# A nanobody against a Vibrio SUKH-4 family immunity protein

The starting design was a 118-residue nanobody that sat across loops and helices of a SUKH-4 family immunity protein from Vibrio. All structures and binding effects here were computed, and none was tested experimentally.

Target sequence: MSFKKRFLEALPEVPAGIDIGLGEFVTYDKSTLTVLERESSDFLHEVGMPVCASPFLNFNSYSSYEISELYELGVLTESYYPIGSNGSGDILAIDIKSNEIVYFNHDCNNERVFINSSLDKLAESLCIFQLCLTNSSMNQCSELIRKVDPSAIQVNTMWFDEIQSEMESS

Starting design: QVQLQESGGGLVQAGGSLRLSCAGSGRKSGFSFVAWFRQAPGKEREFVSSIELGDDKPVYRDSVKGRFTIARDNAANAVYLQMNSLKPEDTAVYYCAATWDGNLLFYWGQGTQVTVSS

Structure prediction before any mutation:
């Protein structure tokens, strides 16, 4: 089953009368993707990422101008390709050399925070996390993500912190 | 787990007013989107009003425009539904539904009864 189909199937039903646009995908502009390895470039251009995803993630196709501005402002170095942001305004990015997915915590002196080892593992982890939210099965989420990307559930990673937060609020 | 607590329901005569409140509790942050629904006996649950808390733009079903007002209560970290000029057809159980902390999941309250007598 494709990433897009699996992600859409993990989403909750939207109550009748509400239109909040769940399930929209954004694809990335091919002209900006040349710095990425081919598998990541093809995925972002042909498949894309969900515009909104739990936990409070927004994926966005940045223009060449916007990418240059992020570099000039010192938000990212040219070693990183931006793919979105979180609810705090931190930029999500691909490490061009390692293919790791990270964000930079602007409240902590732009500390590099690990998300996933690769884009395909991020896509899998988004589906797992959303399904665990929808099914009230967050207690299984760490183990499911560990099977996909054991690095993603280590202490001080995004997924570790987000799963812990959901578990503590229950 | 996010928990929604509704309050303000009751019995009122036609032409009267009630204020419903929806308060949420949970870690970290708060409401992203809040909506009110209602369900009368033997009828489908129907949308009443919503507010998106980023831009505070309200939406209303046509039959309640001008009578109902939805707004954020910043002091109480809550959303309220002010219901004026109540009619017997407004009688229903009113439910709060919300998204929380940017998660793509709807949380629901248990409902509060509103009864409008003629």
């Amino acid at each position: 089953m494709s990433f897009k189909k699996r992600f859409l199937e993990a989403l909750p039903e939207v109550p009748a009368g509400i239109d909040i646009g769940l399930g929209e995908f954004v694809t990335y502009d091919k002209s900006t993707l040349t710095v990425l390895e081919r598998e990541s470039s093809d995925f972002l251009h042909e498949v894309g990422m969900p515009v909104c995803a739990s936990p409070f993630l927004n994926f966005n196709s940045y223009s060449s101008y916007e990418i240059s501005e992020l570099y000039e402002l010192g938000v990212l170095t040219e070693s990183y390709y931006p793919i979105g942001s979180n609810g705090s305004g931190d930029i999500l990015a691909i490490d061009i050399k390692s293919n790791e997915i990270v964000y930079f915590n602007h409240d902590c002196n732009n500390e590099r925070v690990f998300i996933n080892s690769s884009l395909d593992k991020l896509a899998e982890s988004l589906c797992i996390f959303q399904l665990c939210l929808t099914n009230s099965s967050m207690n299984q989420c760490s183990e499911l993500i560990r099977k996909v990307d054991p690095s993603a559930i280590q202490v001080n990673t995004m997924w570790f912190d987000e799963i812990q937060s959901e578990m503590e609020s229950s | 787990q996010v928990q929604l607590q509704e309050s303000g329901g009751g019995l009122v005569q036609a032409g009267g007013s009630l204020r419903l409140s929806c308060a949420g509790s949970g870690r970290k942050s708060g409401f992203s989107f809040v909506a009110w629904f209602r369900q009368a006996p033997g009828k489908e649950r129907e949308f009443v009003s919503s507010i998106e808390l980023g831009d505070d733009k309200p939406v209303y079903r046509d039959s309640v425009k001008g009578r109902f007002t939805i707004a954020r209560d910043n002091a109480a970290n809550a959303v309220y539904l002010q219901m004026n000029s109540l009619k017997p057809e407004d009688t229903a159980v009113y439910y709060c539904a919300a998204t929380w902390d940017g998660n793509l999941l709807f949380y629901w309250g248990q409902g509060t009864q509103v009864t409008v007598s003629s």

Numbering runs sequentially along each chain, not by an antibody scheme. In the binder's CDR3 loop, Gly102 made a backbone-to-backbone hydrogen bond with target Phe56, while Asn103 touched target Leu133 and hydrogen-bonded to Glu166. Binder Leu104 nestled against target Leu11, Cys52 and Ala53, with backbone hydrogen bonds to Ser54 and Gln130.

Binder Phe106 covered target Val14, Pro15, Ile18 and Ile20, a greasy loop also met by the binder's Phe33, Phe37, Phe47 and Trp108. In CDR1, Lys28 formed a salt bridge with target Glu162.

## D101Q/L105M

According to the prediction, D101Q/L105M bound the target better than the starting design. Both original CDR3 residues had only grazed the target. Now Gln101 rested on target Phe56, and Met105 reached target Pro12 and Thr134, although binder Arg27 left target Ser169. Closer packing may have helped, but neither mutation was tested alone. This candidate became the running best.

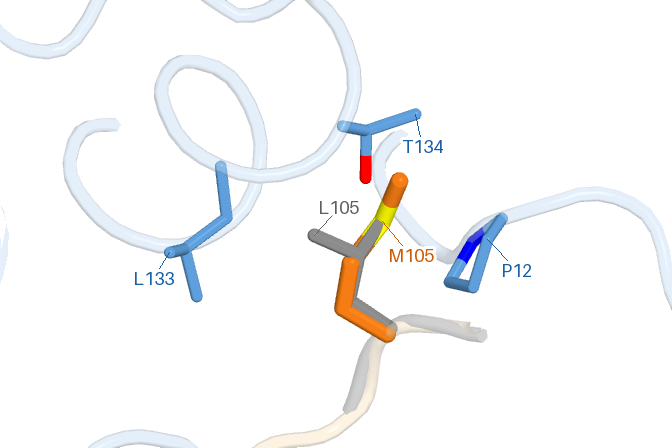
L105M beside target Pro12, Leu133 and Thr134, with the old side chain gray, the new one orange and target residues blue. These views use one predicted model apiece and draw its polar contacts as dashes; the text counts only contacts that most of the models share.

## R27K/L104R

Had R27K/L104R been adopted, the target would have been held far more weakly, by prediction. In CDR1, Lys27 lost the salt bridge that Arg27 had by then formed with target Glu166. Binder Arg104 kept leucine's contacts and added a hydrogen bond to the backbone of target Leu22, but placing a charge among nonpolar residues was probably costly.

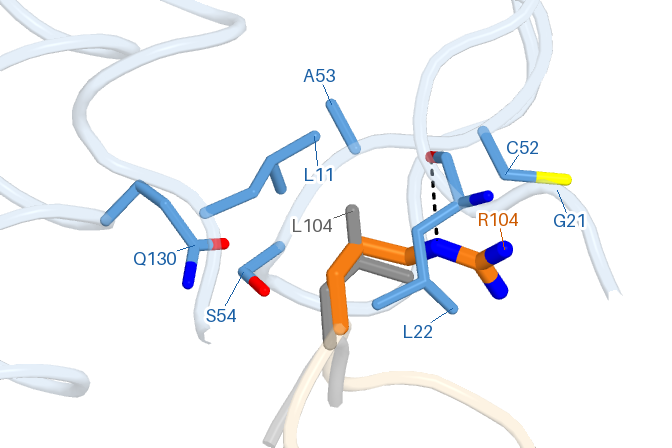
L104R among target Leu11, Leu22, Cys52 and Ala53.

## G102N/F106D

For G102N/F106D, the computed verdict was a large loss. The candidate had no reliable placement on the target, so its contacts were unknown. Aspartate at binder position 106 would have offered a small, charged group to the greasy loop that phenylalanine had covered, a plausible mismatch.

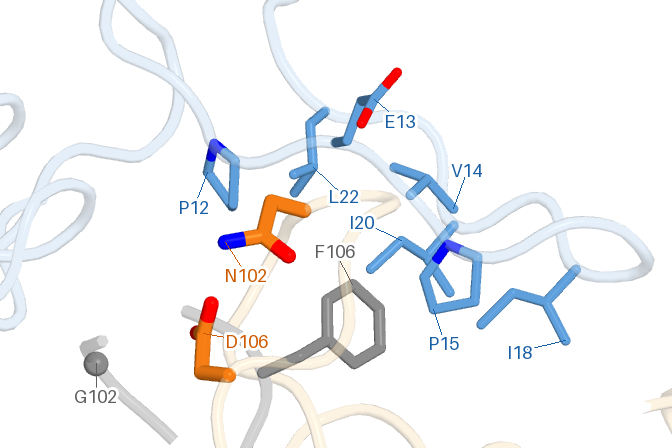
F106D and G102N laid onto the earlier pose, with target Val14, Pro15, Ile18 and Ile20.

## G102L/F106Y

What G102L/F106Y did to predicted binding was reduce it sharply. No dependable pose emerged. Leucine added bulk where the binder's backbone had met target Phe56, and tyrosine added a hydroxyl to a ring with nonpolar neighbours. Either could have been responsible.

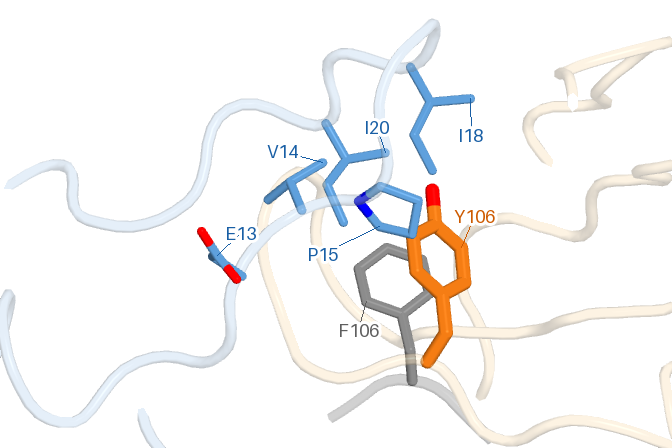
F106Y superimposed on the earlier pose, near target Val14, Pro15, Ile18 and Ile20.

## S50N/F106G

There was reason to expect that S50N/F106G made binding much weaker. How the candidate sat was uncertain. Ser50, in CDR2, had made no lasting contact, so suspicion fell on the removal of the binder's Phe106 ring from the target loop.

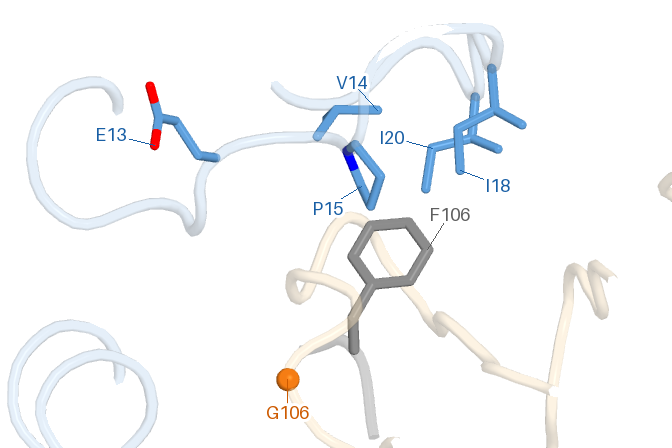
F106G laid onto the earlier pose, beside target Val14, Pro15, Ile18 and Ile20.

## G102P/N103D

The prediction had G102P/N103D binding far worse than the running best. Binder Pro102 preserved the backbone bond to target Phe56 and also leaned against that residue. Binder Asp103 still touched target Leu133, but put a negative charge near Glu166, formerly a hydrogen-bond partner. Repulsion was a likely contributor.

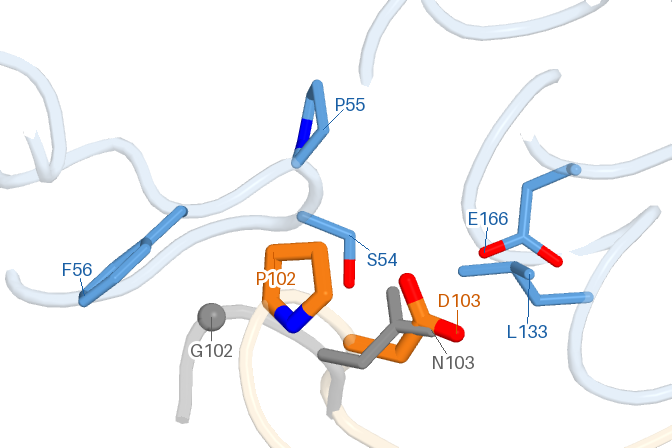
N103D and G102P with target Phe56, Leu133 and Glu166.

## A35Y/N103T

With A35Y/N103T adopted, the modelled grip on the target would have been weaker. Binder Thr103 stayed on target Leu133 but lost the bond to Glu166. In CDR1, Tyr35 touched target Ile18 as alanine had, while binder Phe33 lost target Ile18 and Ile20, and binder Phe47 lost Gly17. The larger ring may have crowded its neighbours.

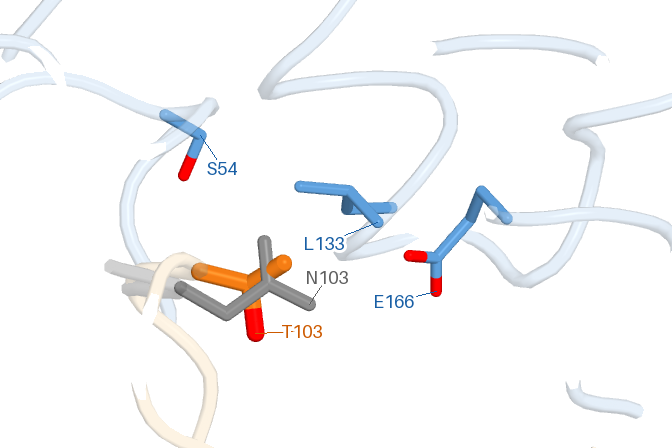
N103T near target Ser54, Leu133 and Glu166.

## G102S/L104F

The verdict on G102S/L104F was a predicted loss. Binder Ser102 retained the backbone bond to target Phe56. Binder Phe104 exchanged target Leu11 for Leu22 and gave up the backbone bonds to Ser54 and Gln130. The ring was suitably nonpolar, but its shape may have pushed the backbone out of place.

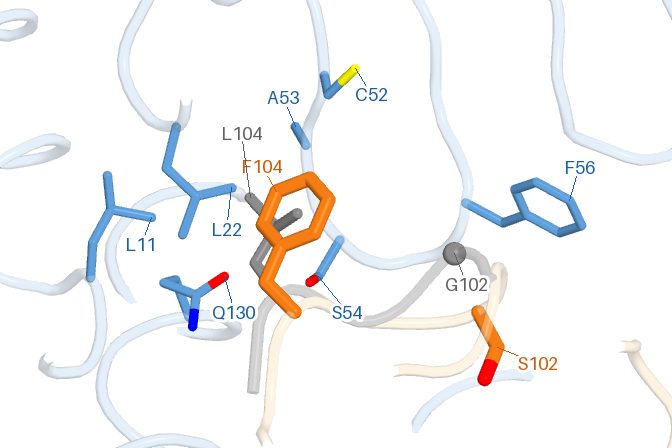
L104F and G102S with target Leu11, Leu22, Ser54, Phe56 and Gln130.

## L104K/Y107F

The effect of L104K/Y107F on computed binding was to reduce it greatly. No trustworthy pose was available to explain why. Binder Tyr107 had only brushed target Glu166, so the likelier cause was lysine's charge in the nonpolar site of binder Leu104, echoing the arginine candidate.

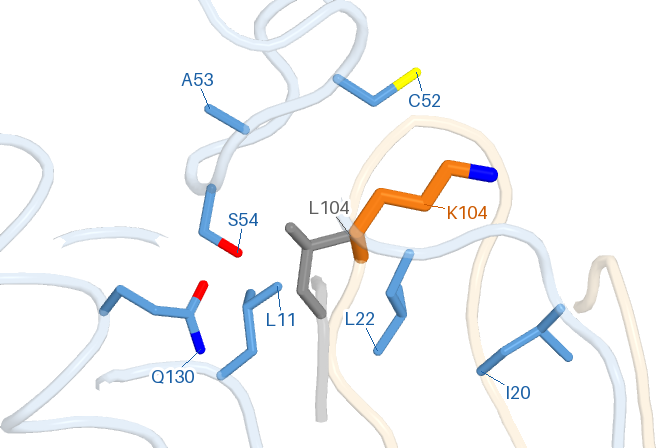
L104K with target Leu11, Leu22, Cys52 and Ala53.

## G26H/S50M

G26H/S50M was expected to make binding neither stronger nor weaker. In CDR1, His26 traded a backbone bond to target Ser169 for a hydrogen bond to Glu166. In CDR2, Met50 reached target Ile18. Binder Arg27 gained a salt bridge to target Glu162, while binder Gln101 slipped off Phe56. The new contacts brought no net benefit, and the running best remained D101Q/L105M.

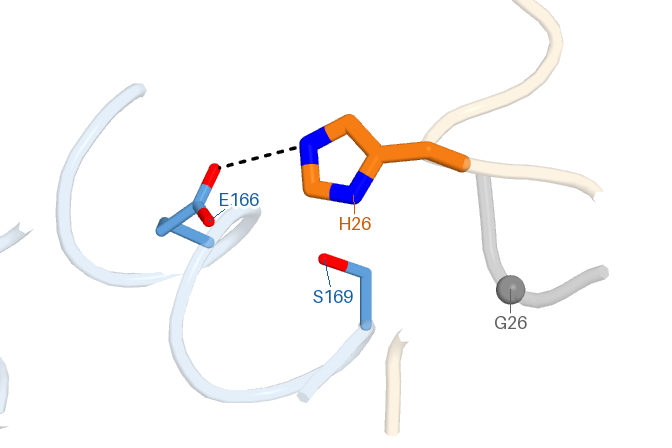
G26H near target Glu166 and Ser169, with the old binder laid onto the new pose.

## G102H/Y107I

According to the prediction, G102H/Y107I bound about as well as the running best. Binder His102 kept the backbone bond, lay against target Pro55 and Phe56, and hydrogen-bonded to Glu162. Binder Ile107 made no stable contact, and other contacts shifted, with binder Phe106 losing target Ile18. The pair was not kept, but it suggested that glycine was not essential at position 102.

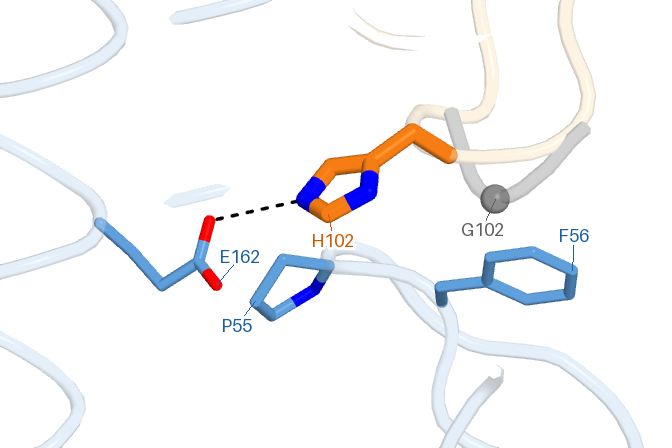
G102H beside target Pro55, Phe56 and Glu162.

## K28G/T99M

With K28G/T99M adopted, the target was predicted to be held more tightly. Binder Lys28 no longer had a steady partner in the running best, and glycine had none either. In CDR3, Met99 reached target Leu22, which threonine had not, plausibly extending the nonpolar interface.

Binder Arg27 also gained a salt bridge to target Glu162, although binder Phe106 lost Ile18 and Ile20. The credit could not be divided, and both mutations joined the running best.

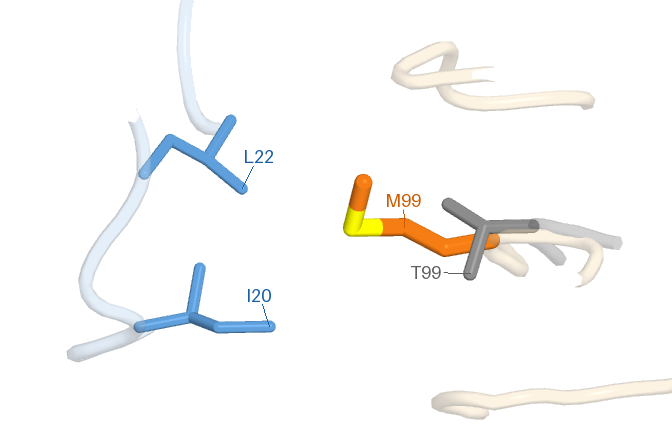
T99M beside target Ile20 and Leu22.

## G102L/F106Y with Gly28 and Met99 in place

On this background, the computed verdict for G102L/F106Y was again a large loss. This time there was a pose to inspect. Binder Leu102 kept its backbone bond and touched target Cys52 and Phe56, while binder Tyr106 added target Ile20. Elsewhere, binder Asn103 left target Leu133 and binder Gln1 lost a backbone bond with Ser169. These mixed changes did not explain so large a drop.

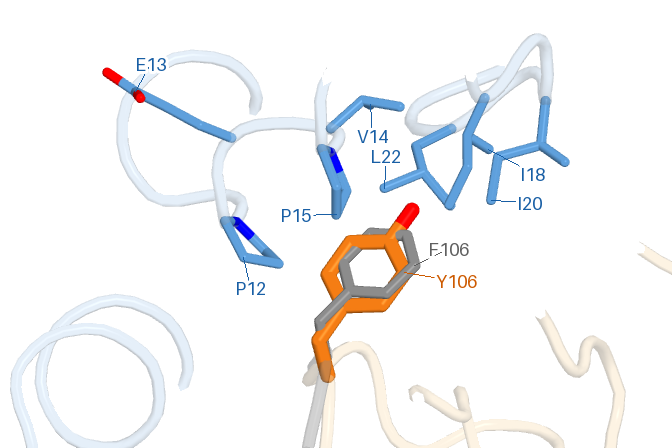
F106Y with target Pro12, Val14, Pro15 and Ile20.

## A35P/F106I

What A35P/F106I did to predicted binding was reduce it. Binder Pro35 still touched target Ile18. Binder Ile106, however, reached only target Val14, where phenylalanine had also covered Pro12 and Pro15. A broad ring seemed to suit this loop better, though proline may also have strained the binder's backbone.

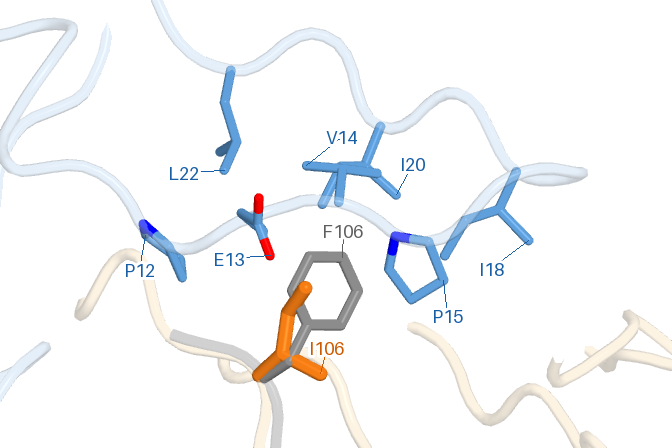
F106I with target Pro12, Val14 and Pro15.

## N103V/L104I

There was reason to expect that N103V/L104I made binding stronger. Binder Val103 stayed on target Leu133 without the Glu166 bond, so that bond appeared dispensable. Binder Ile104 kept target Leu11 and the backbone bonds to Ser54 and Gln130, and exchanged Cys52 for Pro12, Leu22 and Ala53. Together, the branched nonpolar side chains may have fitted more snugly. Both were carried forward.

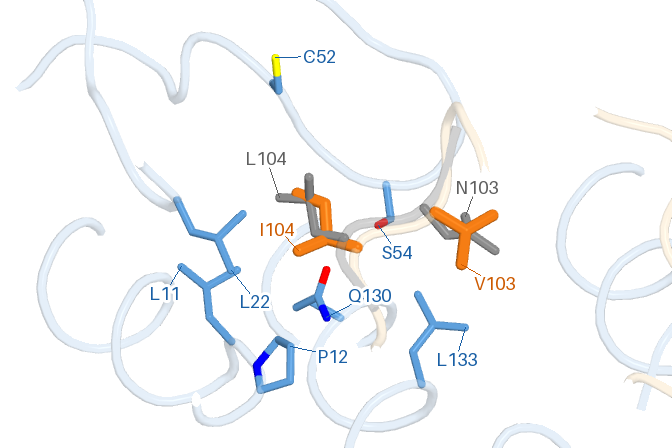
L104I and N103V among target Leu11, Pro12, Leu22, Ser54, Gln130 and Leu133.

## V103R/M105L

By the prediction, V103R/M105L bound much like the running best. Binder Arg103 kept target Leu133 and formed salt bridges with Glu162 and Glu166, but binder Arg27 lost its own bridge to Glu166, perhaps offsetting the benefit. Binder Leu105 only skimmed the target, as Met105 did by this stage. The pair was not kept.

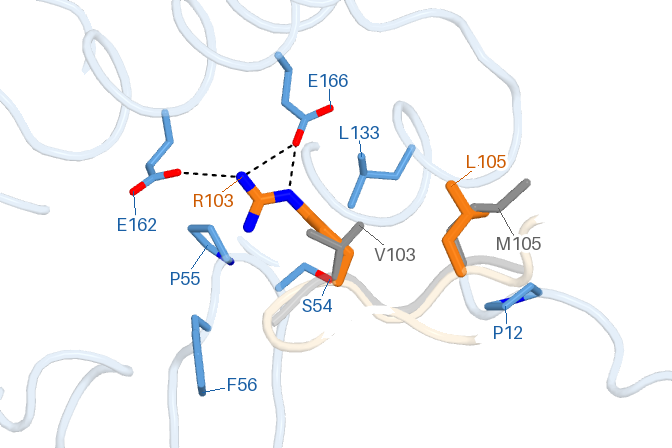
V103R and M105L with target Pro12, Leu133, Glu162 and Glu166.

## The final design and what the target wanted

The overall best carried K28G/T99M/D101Q/N103V/L104I/L105M. It was predicted to bind far better than the start, with a confidently modelled interface.

Final design: QVQLQESGGGLVQAGGSLRLSCAGSGRGSGFSFVAWFRQAPGKEREFVSSIELGDDKPVYRDSVKGRFTIARDNAANAVYLQMNSLKPEDTAVYYCAAMWQGVIMFYWGQGTQVTVSS

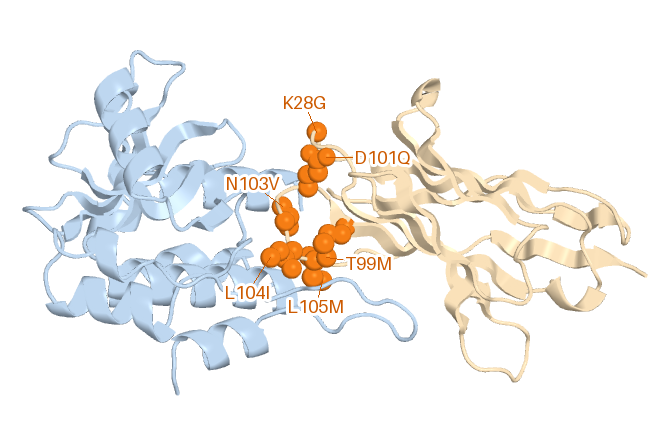
The whole final complex, with the target pale blue, the binder pale orange and side chains that differ from the start as orange spheres.

Because mutations came in pairs, the lessons for single positions remained inferences. The predictions favored a largely nonpolar CDR3 secured through its backbone, with binder position 102 bonded to target Phe56 and position 104 to target Ser54 and Gln130. At binder 104 they favored isoleucine or leucine, and at 106 phenylalanine, since every candidate replacing it lost ground.

Binder 103 needed to cover target Leu133, with valine, asparagine and arginine all workable, and 102 accepted glycine or histidine. Methionine at binder 99 accompanied a predicted gain, though its contact did not persist. Around this core, the binder's Phe33, Ala35, Phe37, Phe47 and Trp108 covered the target loop from Pro15 to Ile20, and binder Arg27 paired with target Glu166.

The predictions argued against a positive charge or an aromatic ring at binder 104, an acid at 103 beside target Glu166, and a smaller or more polar residue at 106. Extra hydrogen bonds and salt bridges to the target's acidic helix did not reliably help, so the favored course was to preserve the backbone bonds and refine the nonpolar fit around them.